# Side-chain replacements in a nanobody against an Amycolatopsis anti-sigma factor antagonist

The target is an anti-sigma factor antagonist from Amycolatopsis: MYAQIEPIGGYSVATALSSSSASLNVSLSRPAQGAIVVHVAGEVDAATAPDLAAALGPIWSSRPARVVLDLSGVSFLGTAGLSELLFAAERAELEQVTLRLVGPHCVRRALRAAGLTDRLPLSADLGEALER

The starting binder is a 119-residue nanobody: EVQLVESGGGLVQPGGSLRLSCAASGRTVSDLAMGWFRQAPGQEREFVALIGAFSDYTDYSDSAKGRFTISRDNAKNTVYLQMNSLKPEDTGVYFCAAADVLGSGRVYWGQGTQVTVSS

Co-folded model of the target and the binder:
């Protein structure tokens, strides 16, 4: 709980007033045809994983060729978030969506601690994640 | 090791209902992100529904929204898919999947259960 008021998640929320309701912000960009970048900032834990899942749902429905989860703004990634990422990776594989991840040291450490570095490898930066 | 066993499939008329069950062993279902996928003959396996780990958030494919409900029963260590208003397009093998981050770090799959909606 970061403030006393209400926002959260999504493109327009990134420009919203300093409301207090969400510790997670999710926004999208489309840098190329068939590619979607999901920018995630804040903490991903049991309280916020539902917000991440809700933001990802419509993205899967659009059937993109590539999704990049840009976790560069993530300050904490707990077990609930890791579960969401692992399930998303499996879904992406089965639906022939290329899924790439970018993340800071805390995300790399979380993946290593969970034994997921081979299943969920991090690209060095957003440019690498978007490269063919 | 997580093991998943689906049941509840069968033959049903259009407009009918079925409840699929996915009984889990090896791990508690509340610790797993779990979902349902389906595969029609000659098609790729596609997402149907998700229920999240540690909280009961849910998500559905466009084709499932409003007709299907995923739920969890921790006492029976089972996840359900209630399917209402079934259509011939819903015909396929339905697979349960579970992401086991706290254990093996893998996604586990059941054997599948056949759902046939005959016109």
């Amino acid at each position: 709980m970061y403030a006393q008021i209400e926002p959260i998640g999504g493109y327009s929320v990134a420009t919203a007033l300093s409301s207090s309701s969400a510790s997670l912000n999710v926004s999208l960009s489309r840098p190329a045809q068939g590619a979607i970048v999901v920018h995630v900032a804040g903490e991903v834990d049991a309280a916020t994983a539902p917000d991440l899942a809700a933001a990802l749902g419509p993205i899967w429905s659009s059937r993109p060729a590539r999704v990049v989860l840009d976790l560069s703004g993530v300050s904490f990634l707990g077990t609930a978030g890791l579960s969401e990422l692992l399930f998303a990776a499996e879904r992406a594989e089965l639906e022939q969506v290329t899924l790439r991840l970018v993340g800071p040291h805390c995300v790399r450490r979380a993946l290593r601690a969970a034994g997921l570095t081979d299943r969920l490898p991090l690209s060095a930066d957003l440019g690498e994640a978007l490269e063919r | 090791e997580v093991q998943l066993v689906e049941s509840g499939g069968g033959l049903v008329q259009p407009g009918g209902s079925l409840r699929l069950s996915c009984a889990a062993s090896g791990r508690t279902v509340s610790d797993l992100a779990m979902g349902w996928f389906r595969q029609a003959p000659g098609q790729e396996r596609e997402f149907v529904a998700l229920i999240g780990a540690f909280s009961d958030y849910t998500d559905y494919s466009d084709s499932a929204k409003g007709r299907f409900t995923i739920s969890r029963d921790n006492a029976k260590n089972t996840v359900y898919l209630q399917m209402n208003s079934l259509k011939p397009e819903d015909t396929g093998v339905y697979f349960c999947a579970a992401a086991d981050v706290l254990g093996s770090g893998r996604v586990y799959w059941g054997q599948g259960t056949q759902v046939t909606v005959s016109s």

The site is mostly helical. In the starting complex, the binder's CDR3 lies along target residues T79 to L94, CDR2 reaches target P50, A53, T79 and A80, and residues from all three CDRs and the framework gather around target F87. Numbering runs sequentially along each chain and follows no antibody scheme.

All structures and binding outcomes here are computed, not measured. Each variant is built on the baseline, meaning the best design so far, and compared with it.

## A33V/G52S

One would expect A33V/G52S to bind much more tightly than the starting design. In CDR1, A33 rests only against target F87, whereas valine also reaches S83 and E84. In CDR2, G52 has no stable contact, and serine adds a hydrogen bond to target E84. Binder F47 also settles onto target F87 as binder A97 leaves it.

Both replacements plausibly fill unused space, though their contributions cannot be separated. The pair is carried forward as the baseline.

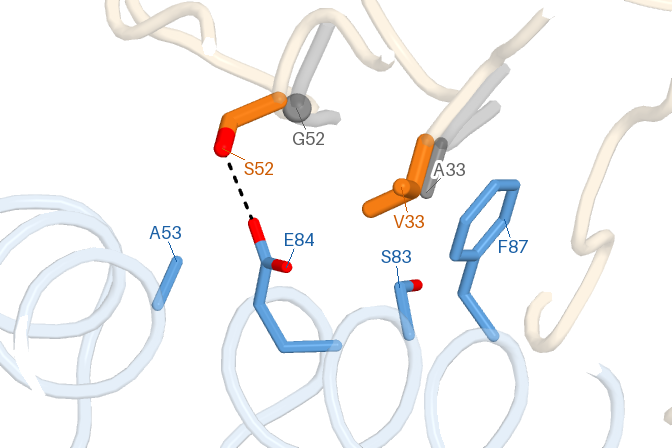
A33V/G52S beside target A53, S83, E84 and F87, with old side chains in gray, new ones in orange and target residues in blue. The close-ups each come from a single predicted structure, whose polar contacts are dashed; the text counts only contacts that most of the models share.

## S52Y

S52Y comes with a large predicted loss of affinity. Serine hydrogen-bonds to target E84, but with tyrosine the binder has no reliable placement at all. The ring may be too bulky for the space between target P50, A53 and E84. The baseline keeps serine.

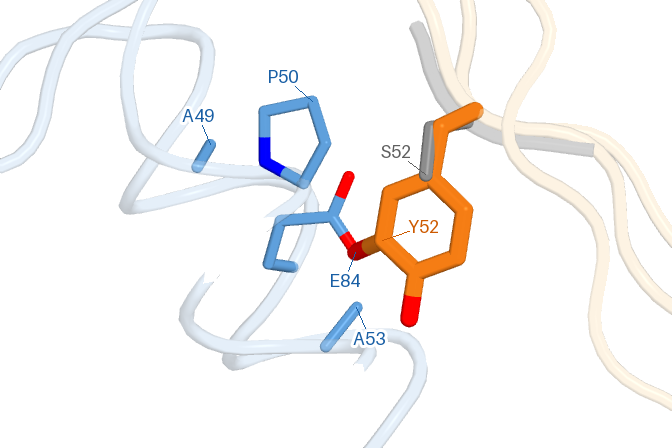
S52Y with target A49, P50, A53 and E84.

## G35R/S55D

Under G35R/S55D, modelled affinity drops sharply. Binder G35 in CDR1 only grazes target F87, and S55 in CDR2 only grazes P50. The variant gives no trustworthy complex and is dropped. Arginine could crowd the packing around target F87, but the new aspartate could also be responsible.

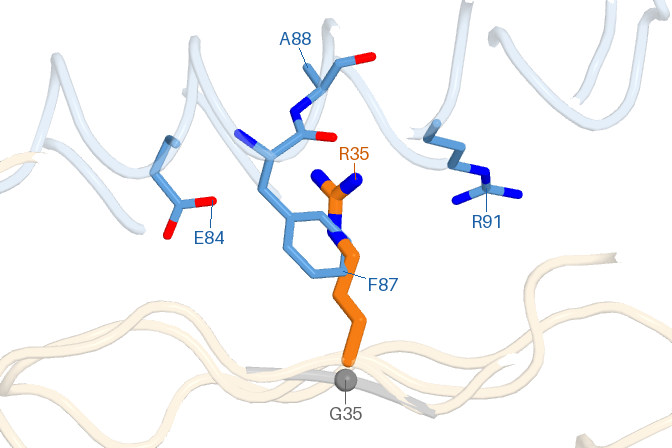
G35R laid onto the earlier design's pose, near target E84, F87, A88 and R91.

## V33I/F54W

V33I/F54W is predicted to make the binder far less potent at binding. Binder V33 sits against target S83, E84 and F87, and F54 in CDR2 against A80, yet neither larger replacement holds a steady contact. Binder F37 also loses target R91, and F47 loses F87.

A salt bridge gained between binder D59 and target R91 does not compensate. Extra bulk at one or both positions probably disturbs a close fit, and neither replacement is kept.

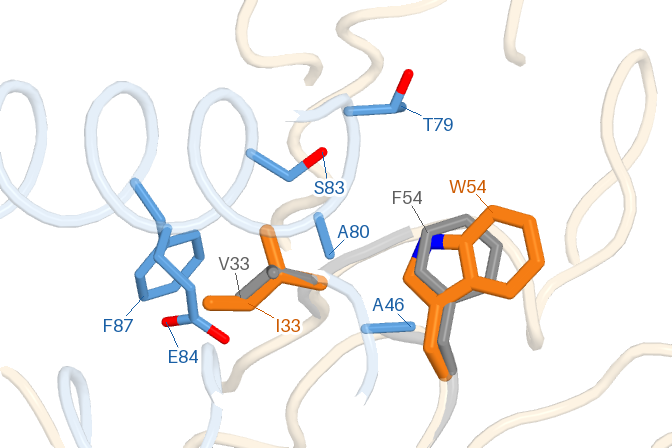
V33I/F54W with target A46, T79, A80, S83, E84 and F87.

## S52T

The S52T variant is modelled to associate about as readily as the baseline. Threonine gives up the hydrogen bond to target E84 and only brushes P50, A53 and E84. That suggests the bond is dispensable, or that light contact from the added methyl group offsets its loss. The baseline is unchanged.

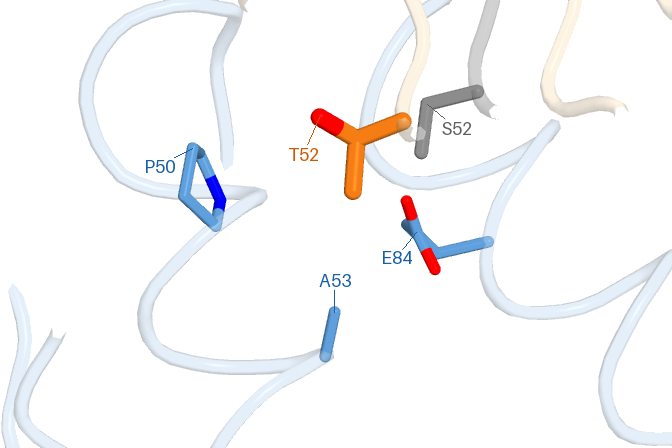
S52T beside target P50, A53 and E84.

## S52N/F54I

For S52N/F54I, the prediction is much worse binding. The replaced CDR2 residues supply a hydrogen bond to target E84 and packing against A80, and no convincing pose emerges for the variant. A longer polar group at 52 or a branched chain in place of the flat ring at 54 could each be at fault. Both are discarded.

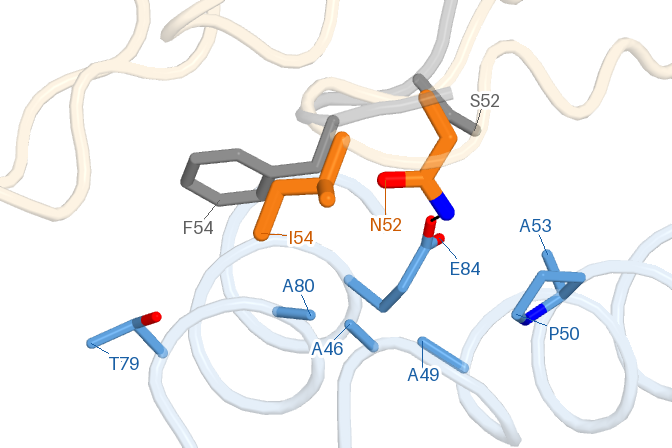
S52N/F54I with target A46, A49, P50, A53, T79, A80 and E84.

## V33A/S52A

One would expect V33A/S52A to bind much more weakly than the baseline. Binder A33 keeps target S83 and F87 but loses E84, while A52 cannot hydrogen-bond through its side chain and hardly reaches E84. Binder F47 also comes off target F87. Trimming both side chains seems to leave this patch underfilled, so the baseline stands.

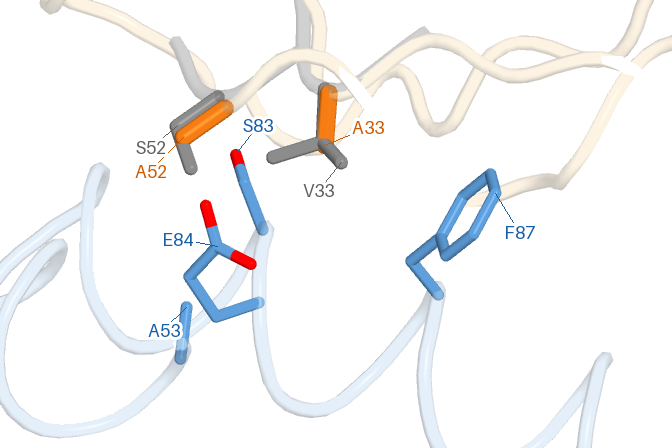
V33A/S52A near target A53, S83, E84 and F87.

## S52K/V107K

S52K/V107K is flagged for a large predicted affinity loss. In the baseline, S52 bonds to target E84, and V107 in CDR3 lies against L86 and E90. Lysines near those glutamates look attractive on paper, but the variant cannot be placed with confidence and is set aside. Burying a long, charged side chain may cost more than a nearby opposite charge repays.

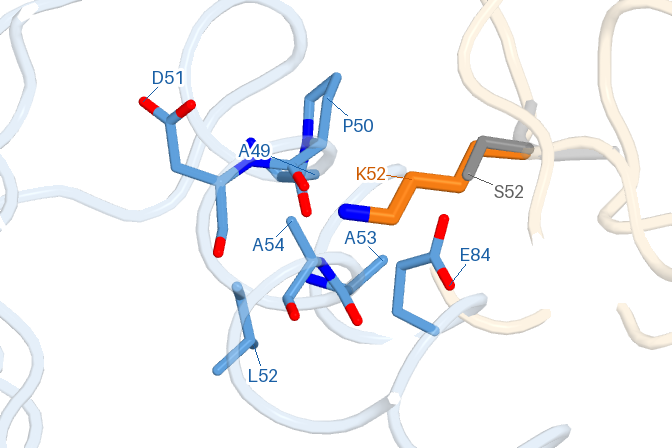
S52K laid onto the earlier design's pose, with target residues A49 through A54 and E84.

## D59H/V101Q

Under D59H/V101Q, computed affinity falls steeply. Framework D59 only skims target G57, whereas histidine packs against F87. In CDR3, V101 nestles among target L82, S83, L86 and L116, whereas glutamine hydrogen-bonds to E90.

The binder adopts a different pose, so these new contacts are not simple additions to the old interface. Losing a nonpolar residue from a leucine-rich patch is a plausible cause, though it is not tested alone. The baseline stays.

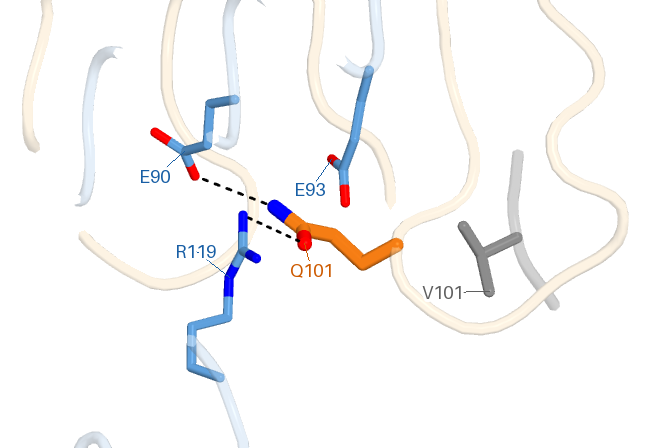
V101Q with target E90, E93 and R119, the old binder laid onto the new pose.

## S52L

S52L is predicted to make the binder more potent at binding than the baseline. Leucine trades the hydrogen bond to target E84 for packing against A49, P50, A53 and E84 itself, while binder V33 loses its E84 contact.

The target's alanines and proline form a small nonpolar surface, and covering it appears to be worth more than the serine bond. This fits threonine being neutral and tyrosine being too large. S52L is kept, making the baseline A33V/G52L relative to the start.

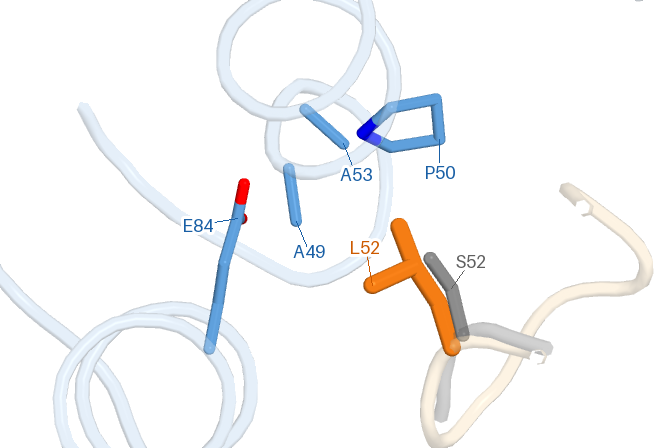
S52L with target A49, P50, A53 and E84.

## L50V/Y57I

The L50V/Y57I variant is expected to associate far less readily than the new baseline. In CDR2, L50 touches target F87, while Y57 lies across P50, A53 and A54 and hydrogen-bonds to the A54 backbone. Valine has less reach, and isoleucine has neither ring nor hydroxyl, so either could explain why no dependable pose is found. Neither is retained.

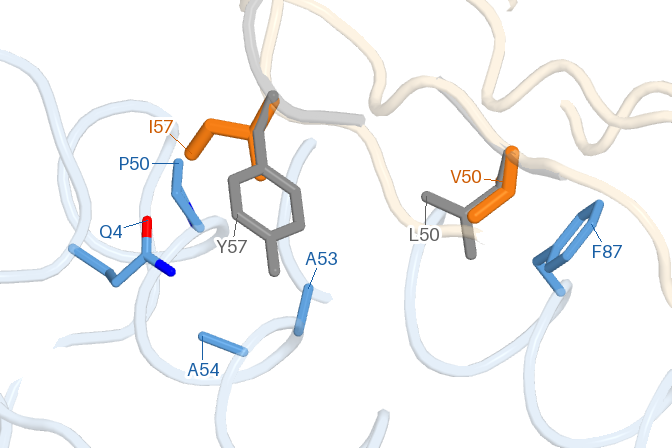
L50V/Y57I laid onto the earlier design's pose, near target Q4, P50, A53, A54 and F87.

## D59W/V107D

For D59W/V107D, the computed verdict is much worse. Binder D59 lightly touches target A53 and G57, and V107 rests on L86 and E90. The variant's placement is too uncertain to read contacts from. Aspartate would put a negative charge beside target E90, and tryptophan may not fit at binder position 59. The baseline holds.

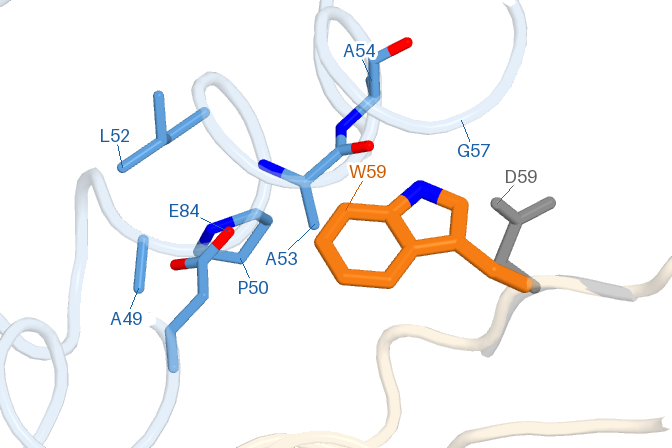
D59W laid onto the earlier design's pose, with target residues including A53, A54, G57 and E84.

## D100F

One would expect D100F to bind much more weakly than the baseline. D100 in CDR3 makes only glancing contact with target L86, yet phenylalanine leaves the binder without a credible pose and is rejected. The contacts do not explain this, although the aspartate might help shape the loop.

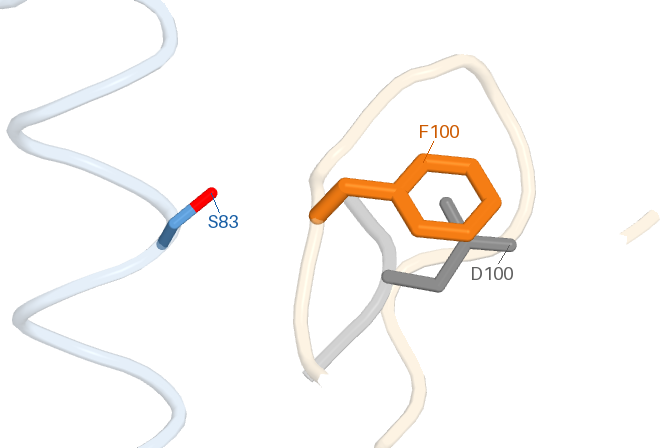
D100F beside target S83.

## D100L

D100L carries a large predicted loss of affinity. Leucine replaces the same marginal contact with target L86, and again no reliable complex forms. Since aromatic and aliphatic replacements both fare badly, the position may prefer a small polar or charged residue. D100 stays.

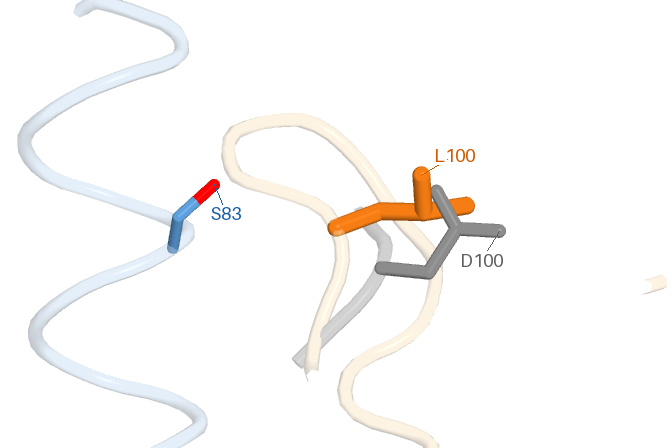
D100L laid onto the earlier design's pose, beside target S83.

## L52I/D100L

Under L52I/D100L, predicted affinity moves downward. Binder L52 covers target A49, P50, A53 and E84, but isoleucine retains only P50. L100, like the aspartate, just brushes target L86. Binder F54 and L102 lose target T79, and V101 loses L86. In exchange, binder F54 reaches target A46, and V33 gains packing on E84 and a backbone hydrogen bond to S83.

The loss is milder than with D100L alone, for reasons the contacts leave unclear. The pair is not adopted.

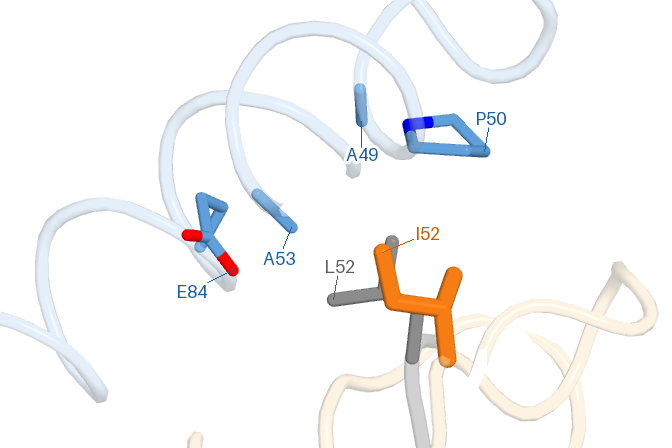
L52I from the double replacement, with target A49, P50, A53 and E84.

## Y57I

Y57I is expected to leave the binder far less potent at binding. Without the tyrosine that spans target P50, A53 and A54 and bonds to the A54 backbone, no well-defined pose emerges. This replacement is therefore damaging without L50V, though it does not show whether the ring or the hydrogen bond matters more. Tyrosine is retained.

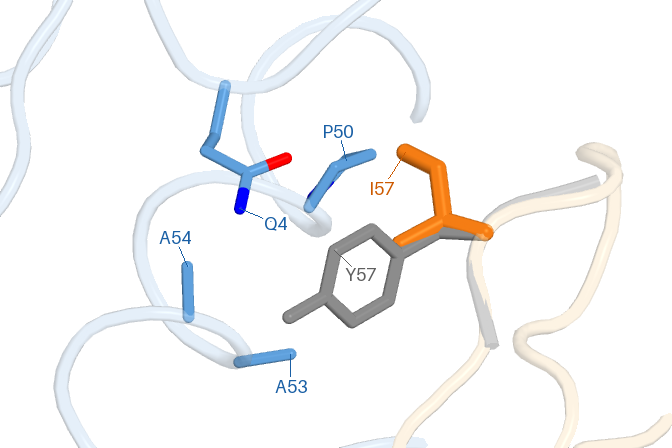
Y57I laid onto the earlier design's pose, near target Q4, P50, A53 and A54.

## L52I

For L52I alone, the prediction is worse binding. Isoleucine keeps target A49 and P50 but misses A53 and E84. The two side chains are equal in size and similarly nonpolar, so shape is the likely cause: leucine branches farther from the backbone and seems to spread better over this patch. The baseline keeps leucine.

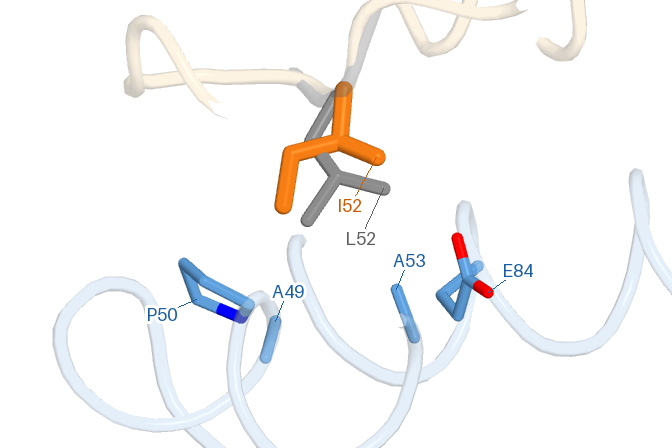
L52I with target A49, P50, A53 and E84.

## The final design: A33V/G52L

The best design overall carries A33V/G52L and is predicted to bind far better than the start, with a confidently modelled interface.

Its sequence is: EVQLVESGGGLVQPGGSLRLSCAASGRTVSDLVMGWFRQAPGQEREFVALILAFSDYTDYSDSAKGRFTISRDNAKNTVYLQMNSLKPEDTGVYFCAAADVLGSGRVYWGQGTQVTVSS

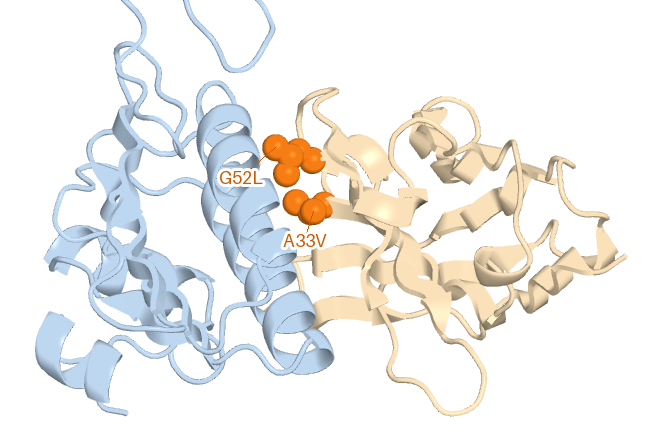
The whole final complex, with the target in pale blue, the binder in pale orange and the changed side chains, V33 and L52, as orange spheres.

## What this target wants from a binder

The predictions favor closely fitted nonpolar packing on two neighboring surfaces. Target F87 is surrounded by binder V33, F37, F47, L50 and A99, with valine the best-supported choice at 33, although that position is only ever changed alongside another. The target's A49, P50, A53 and A54 patch favors leucine at binder position 52 and tyrosine at 57.

Along the helix bearing target F87, the favored design keeps an aromatic F54 and aliphatic V101, L102 and V107. Hydrogen bonds run from binder Y57 to the target A54 backbone, from D62 to target S61, and from W109 to target E90.

The predictions argue against tyrosine or isoleucine in place of binder L52, isoleucine at 57, and large nonpolar residues at 100, even though D100 scarcely meets the target. With less certainty, because the evidence comes from paired replacements, they also disfavor extra bulk at 33, 35 and 54, a polar residue at 101, and either charge at 107.